# Fitting a nanobody to a bacterial DNA repair protein

The surface this nanobody covers is a patch of helices and loops, where acidic side chains lie beside nonpolar ones. It belongs to a bacterial methylated-DNA--protein-cysteine methyltransferase.

Target sequence: MSSIFQSIHKLVAKIPPGRVATYGQIAAMLGVPGGARTVGWAMHGLPEGSEVPWHRVVGAGGLVRLPEFEGKAVQVILLRQEDVEVDGRGRIDLERFQWTAE

Starting nanobody: QVQLQESGGGLVQPGGSLRLSCAASGFIFRKAIMSWVRQAPGEGREWVSFIIISIDASYYADSVKGRFTIARDNVKNTLYLLMDSLKSDDTAVYYCAKERNPILFGRNAYWGQGTQVTVSS

Folding the sequences together gives this model.
Amino acid sequence: MSSIFQSIHKLVAKIPPGRVATYGQIAAMLGVPGGARTVGWAMHGLPEGSEVPWHRVVGAGGLVRLPEFEGKAVQVILLRQEDVEVDGRGRIDLERFQWTAE
Amino acid sequence: QVQLQESGGGLVQPGGSLRLSCAASGFIFRKAIMSWVRQAPGEGREWVSFIIISIDASYYADSVKGRFTIARDNVKNTLYLLMDSLKSDDTAVYYCAKERNPILFGRNAYWGQGTQVTVSS
């Protein structure tokens, strides 16, 4: 696992329950070469059994963009358990739920 | 070294019930996301149900909703599928699966060998 992937995982681990961050936001915070795409690859590279809260990372505009039905359903369930509202189209209101890492 | 062994399949009449079991080892069971998947003869695999064990949250395909219940025993590291009101359409080999990376759900899982369920009049 590359050092940039480890840095991405460490940052994602800081997102608190009930908050989300976009792939682009994570990339910007770390100055990641390749931007949001590299963050996506790092998330796909999570070790088995990882405690990293991958479900708190969402697409641009607050969209849940995991592969169809099975993966999307899991992410939505986990987010709603943390009281994050996800609408019928998979959208999250970032004004209410976006992590402000301050 | 993930091991999954299904059992409890068999021949049953329409309207009958069965309980499938999946004995699991080689991973932290209480943290897993686990599934039941079935494959009828000549068909592709169909996801039946999954459970996020850590939060006891489950999802069902529309075709089985209200009839099947996914459950687990964290002491025995065992996943169950309780099947009621069985129909001929439920005839399939039923597989237990353990997800490796939930972002890749369904594409990167460990699978058992399967157990045959046959519903015939």

The structures here are computed, so read every effect on binding as a prediction, not a measurement. Residues are numbered sequentially along each chain, without an antibody numbering scheme. Each candidate carries mutations made to the template, meaning the best nanobody so far.

## The CDR2 and CDR3 loops

What happens on mutating isoleucine 55 to serine in CDR2 and glycine 106 to glutamate in CDR3?

Result: The predicted effect is negative. In the template, Ile55 rests against the target's Gln81, while Gly106 has no lasting contact. The candidate cannot be placed reliably. Lost packing or a new negative charge facing an acidic surface could be responsible.

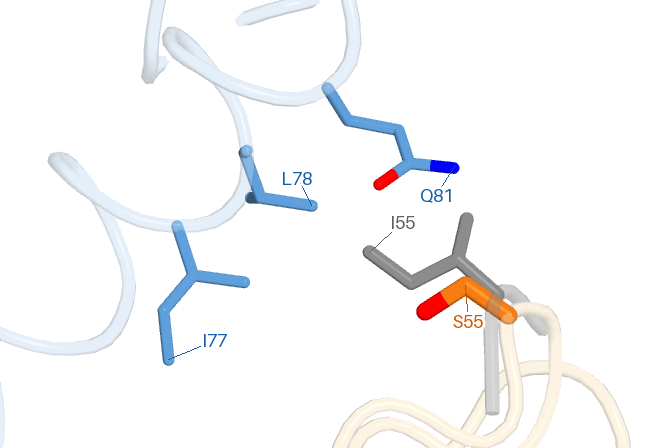
Isoleucine 55 to serine, overlaid on the template's pose, with the old side chain gray, the new one orange, and target residues Ile77, Leu78 and Gln81 blue. The close-ups each come from a single predicted structure, whose polar contacts are dashed; some don't hold up in repeat predictions, and the text doesn't count them.

How does CDR3 respond to isoleucine 103 to valine together with leucine 104 to arginine?

Result: The pair has a positive predicted effect and enters the template. Val103 keeps the contacts with the target's His44, Trp54 and Leu66 but gives up Met43, and Arg104 lies against His44 as leucine did. A smaller side chain may fit better, or a positive charge may suit the acidic surroundings; neither mutation can take sole credit.

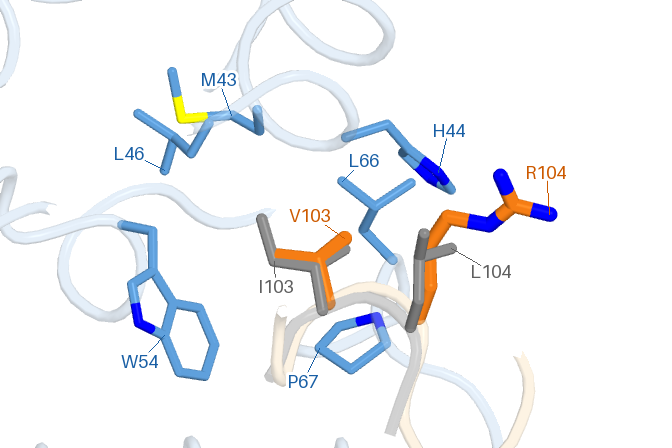
Isoleucine 103 to valine and leucine 104 to arginine, with target residues Met43, His44, Trp54 and Leu66.

What follows from mutating arginine 104 to threonine?

Result: Here the predicted effect is negative. Arg104 leans on the target's His44, whereas the threonine candidate has no dependable pose. A short, neutral side chain may lack the reach or charge useful here.

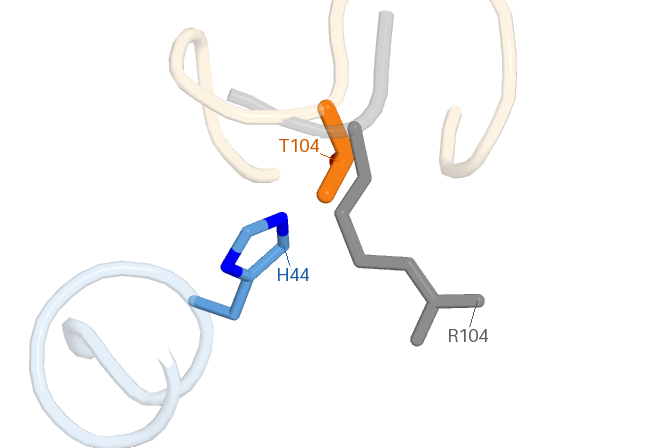
Arginine 104 to threonine beside the target's His44.

What about asparagine 101 to histidine with valine 103 to phenylalanine?

Result: Their predicted effect is negative. Asn101 hydrogen-bonds to the target backbone at Met43 and His44, while His101 bonds at Leu46 instead. Phe103 keeps valine's partners, adding Met43 and a backbone hydrogen bond to His44. Elsewhere, the binder's Trp47 gains the target's Phe69, but its Lys31 and Tyr110 lose their bonds to the target's Glu51 and Glu48. The extra bulk may shift the whole nanobody.

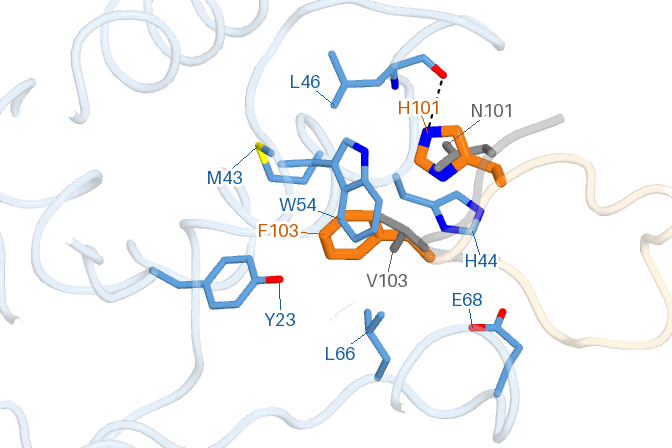
Asparagine 101 to histidine and valine 103 to phenylalanine, with target residues Met43, His44, Leu46 and Trp54.

## The acidic loop and the helix face

In CDR1, what does lysine 31 to leucine do?

Result: The predicted effect is strongly negative. Lys31 forms a salt bridge with the target's Glu51, and the candidate finds no convincing placement. Leucine cannot pair with a carboxylate, which suggests that this bridge matters.

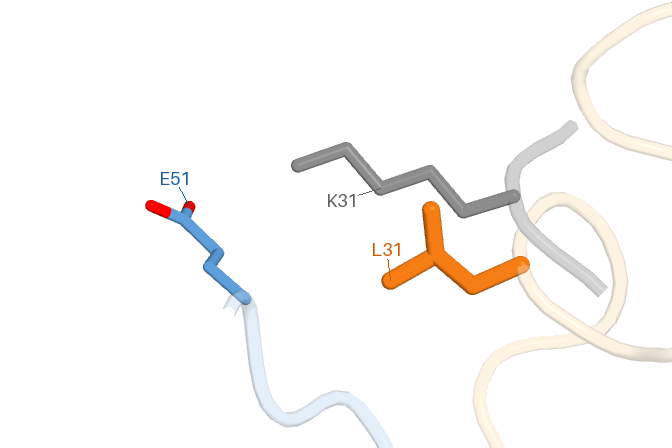
Lysine 31 to leucine beside the target's Glu51.

In CDR2, how does phenylalanine 50 to histidine fare?

Result: This mutation has a large negative predicted effect. Phe50 covers Glu70, Ala73, Val74 and Ile77 on a target helix, and with histidine the pose becomes uncertain. A smaller, more polar ring is probably a poor match for this mostly nonpolar face.

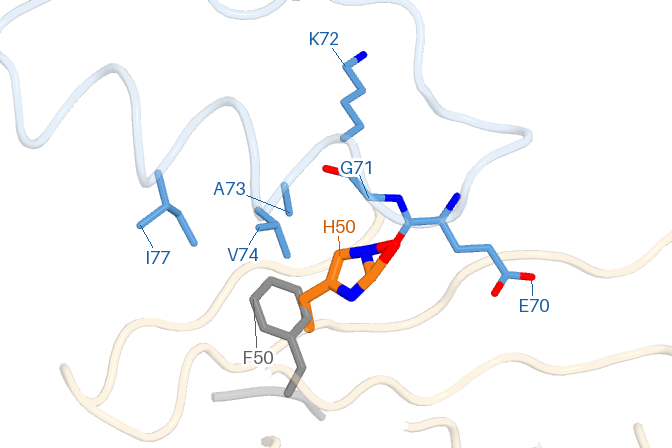
Phenylalanine 50 to histidine, with target residues Glu70, Ala73, Val74 and Ile77.

What would you expect from arginine 100 to threonine in CDR3?

Result: The predicted effect is sharply negative. Arg100 only grazes the target's Glu48 in this template, yet the candidate has no reliable pose. Losing a positive charge may contribute, but so faint a contact does not explain the size of the drop.

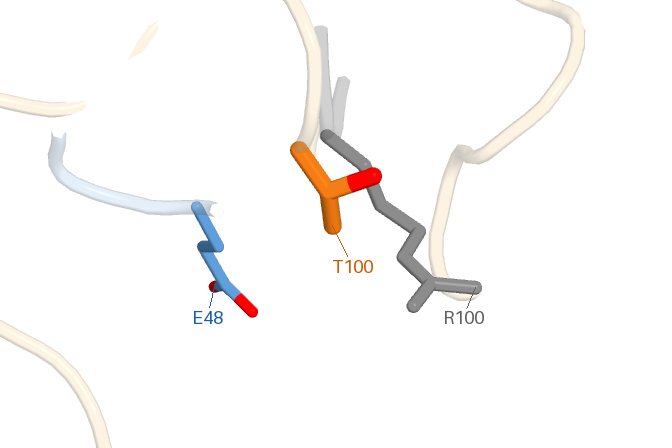
Arginine 100 to threonine beside the target's Glu48.

And from tyrosine 59 to histidine in CDR2?

Result: The predicted effect is strongly positive, and His59 joins the template. Both rings sit against the target's Ala73, so the contacts leave this gain unexplained.

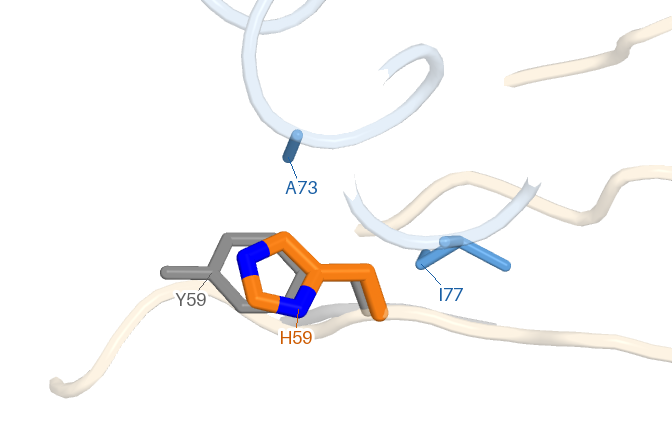
Tyrosine 59 to histidine, with target residues Ala73 and Ile77.

How does this template take phenylalanine 50 to tryptophan?

Result: A strongly negative effect is predicted. Trp50 keeps phenylalanine's helix contacts and adds a hydrogen bond to the target's Glu70. The binder's His59 trades the target's Ala73 for a bond to Glu70, and its Trp47 reaches the target's Phe69. However, the binder's Arg100 loses the packing and salt bridge it now has with the target's Glu48. Accommodating the larger ring may cost more than the new bonds return.

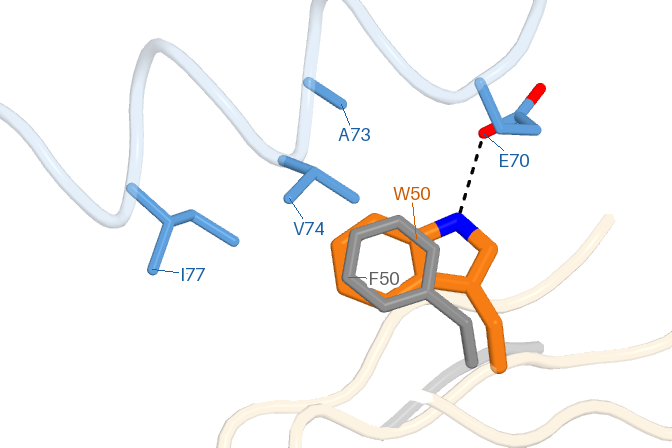
Phenylalanine 50 to tryptophan, with target residues Glu70, Ala73, Val74 and Ile77.

What if the mutation is phenylalanine 50 to arginine?

Result: Its predicted effect is also strongly negative. Arginine could in principle pair with the target's Glu70, but no trustworthy pose emerges. A flexible, charged chain probably cannot replace the ring over the target's Ala73, Val74 and Ile77.

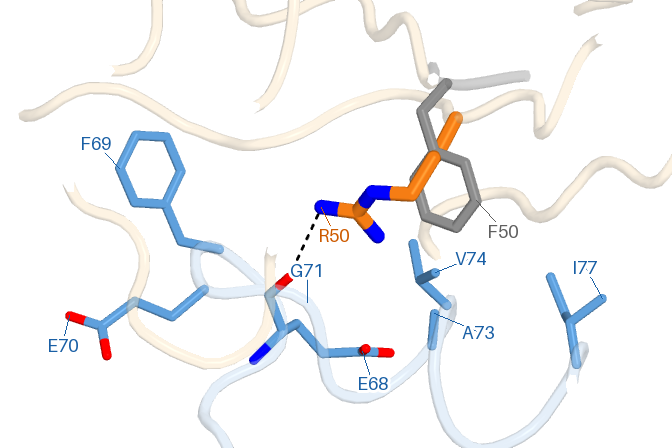
Phenylalanine 50 to arginine, with target residues Glu68, Glu70, Ala73, Val74 and Ile77.

## CDR3, at its base and tip

What comes of mutating lysine 98 to tyrosine?

Result: The predicted effect is positive, and Tyr98 is carried forward. Lysine's salt bridge with the target's Glu48 gives way to a hydrogen bond and packing against the same residue. The binder's Arg100 also loses its bridge to Glu48. A ring offering both surface contact and a hydroxyl may more than make up for these charge pairs.

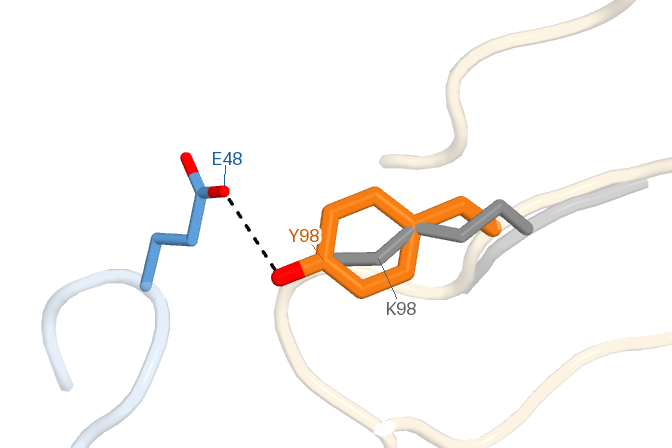
Lysine 98 to tyrosine beside the target's Glu48.

How do asparagine 101 to valine and valine 103 to leucine work together?

Result: They have a large negative predicted effect. The template's Asn101 bonds to the target backbone at Met43 and His44. Its Val103 now nestles among the target's Met43, His44, Trp54 and Leu66, with a backbone-to-backbone hydrogen bond to Glu68. The candidate's placement is unresolved. Valine cannot make asparagine's side-chain bonds, and leucine may crowd the site, so either could be at fault.

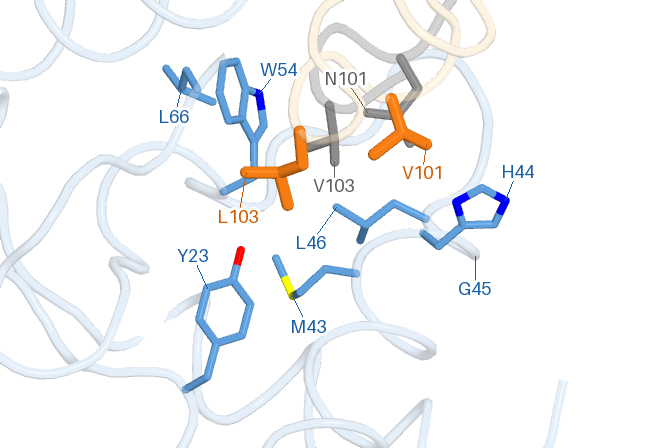
Asparagine 101 to valine and valine 103 to leucine, with target residues Met43, His44, Trp54 and Leu66.

Where does tyrosine 110 to aspartate lead?

Result: The predicted effect is roughly neutral, and the template stays. Tyr110 only brushes the target's Glu48, and Asp110 makes no persistent contact, while the binder's Arg100 regains its bridge to Glu48. Position 110 appears peripheral in this template.

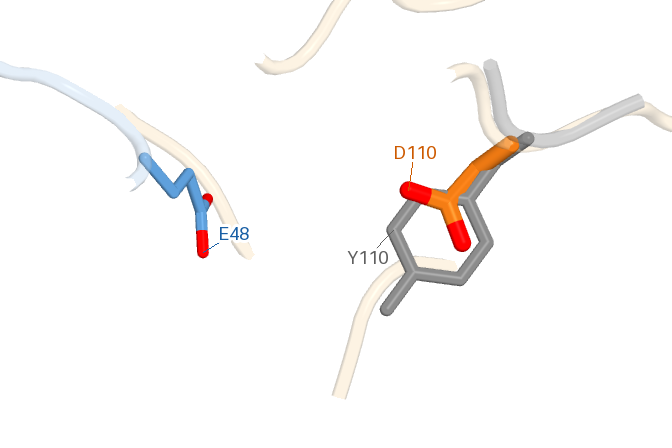
Tyrosine 110 to aspartate, with the target's Glu48.

What does arginine 107 to lysine bring?

Result: An essentially neutral effect is predicted, so arginine remains. Arg107 lies against the target's Glu68 and Phe69 and forms a salt bridge with Glu68. Lysine keeps only the Phe69 contact, suggesting that the bridge is dispensable.

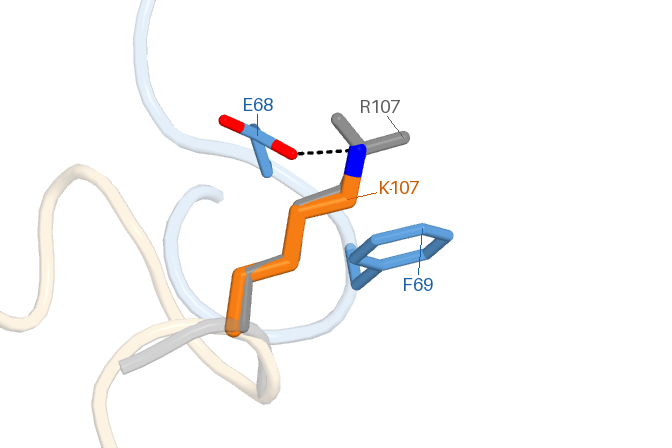
Arginine 107 to lysine, with target residues Glu68 and Phe69.

What happens with proline 102 to histidine plus valine 103 to isoleucine?

Result: The predicted effect is heavily negative. The binder's Pro102 and Val103 both meet the target's Trp54, and the candidate cannot be positioned with confidence. Isoleucine occupies position 103 in the starting design, so losing proline's shape and rigidity is a plausible cause, though it is not tested alone.

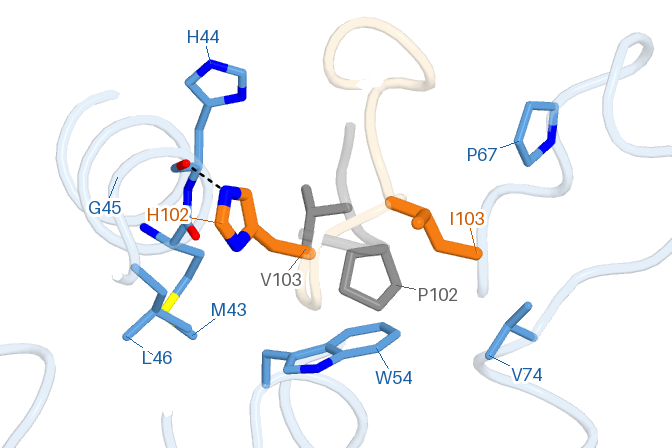
Proline 102 to histidine and valine 103 to isoleucine, with target residues Met43, His44 and Trp54.

How about isoleucine 55 to leucine in CDR2 with phenylalanine 105 to leucine in CDR3?

Result: For this pair, the predicted effect is strongly negative. Leu55 preserves the contact with the target's Gln81. Leu105 still touches the target's Glu70 and Gly71 but loses Val74. The binder's Val103 also loses the target's Leu66 and its backbone bond to Glu68, and the binder's Arg107 no longer packs against Glu68. The ring may brace CDR3 against the helix, although position 55 could share the blame.

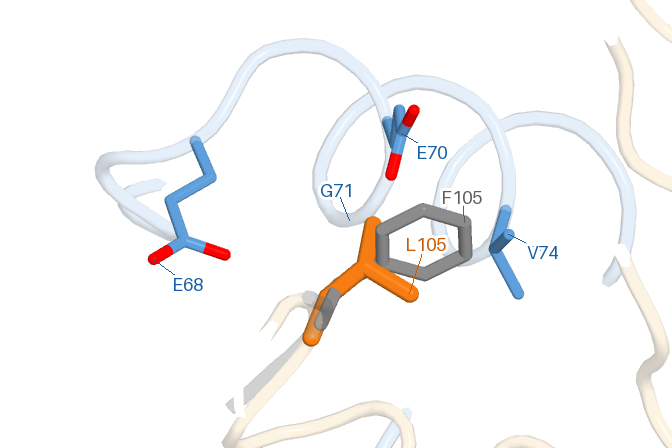
Phenylalanine 105 to leucine, with target residues Glu68, Glu70, Gly71 and Val74.

What does valine 103 to glutamine do on its own?

Result: It has a large negative predicted effect. Gln103 hydrogen-bonds to the target backbone at His44 and Leu46, but of valine's packing partners it retains only Trp54. The binder's Asn101 loses its bonds to the target backbone, and its Arg107 loses the bridge to the target's Glu68. The polar side chain seems to displace existing bonds while leaving nonpolar surface uncovered.

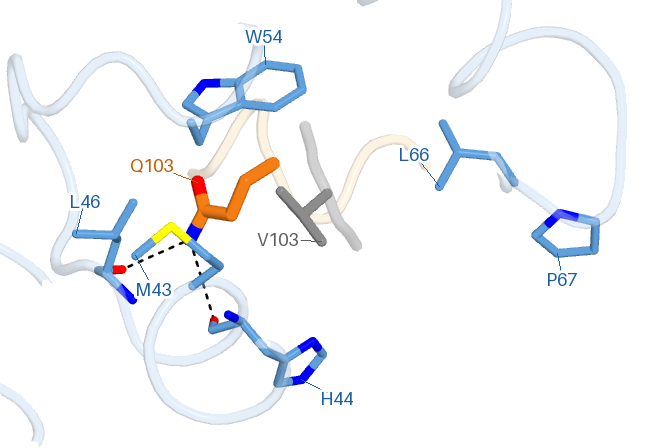
Valine 103 to glutamine, with target residues Met43, His44, Leu46, Trp54 and Leu66.

How does arginine 107 to threonine compare with the template?

Result: The predicted effect is negative. Thr107 just skims the target's Glu68, without arginine's salt bridge or its contact with the target's Phe69. Since lysine is tolerated without that bridge, reach to Phe69 or positive charge in general probably matters more.

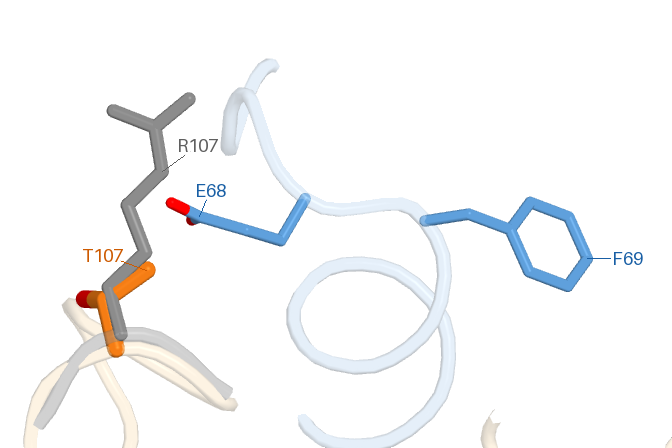
Arginine 107 to threonine, with target residues Glu68 and Phe69.

## The whole interface

The best design carries tyrosine 59 to histidine, lysine 98 to tyrosine, isoleucine 103 to valine and leucine 104 to arginine. Relative to the start, their combined predicted effect is strongly positive, and the interface is modeled with confidence.

Final nanobody: QVQLQESGGGLVQPGGSLRLSCAASGFIFRKAIMSWVRQAPGEGREWVSFIIISIDASHYADSVKGRFTIARDNVKNTLYLLMDSLKSDDTAVYYCAYERNPVRFGRNAYWGQGTQVTVSS

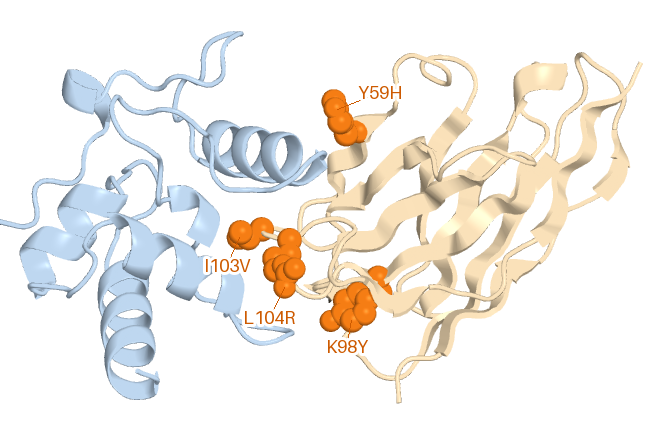
The final complex, with the target pale blue, the binder pale orange, and side chains that differ from the start as orange spheres.

Against the target helix spanning Glu70 to Gln81, the predictions favor a largely nonpolar binder surface made of Phe50, Ile52, Ile55 and Phe105, with His59 alongside. Phe50 has the clearest support, while Ile52 is never varied. Around the target's Met43, His44, Trp54 and Leu66, they favor a CDR3 with Asn101 to bond to the backbone, a rigid Pro102 and a compact, nonpolar Val103, though much of this evidence comes from paired mutations.

Elsewhere, the predictions favor long, positively charged side chains at binder positions 31, 100, 104 and 107, and tyrosine at 98 to meet the target's Glu48. They argue against shorter, neutral replacements for those basic residues, against histidine, tryptophan or arginine at 50, and against adding hydrogen bonds at the expense of existing packing.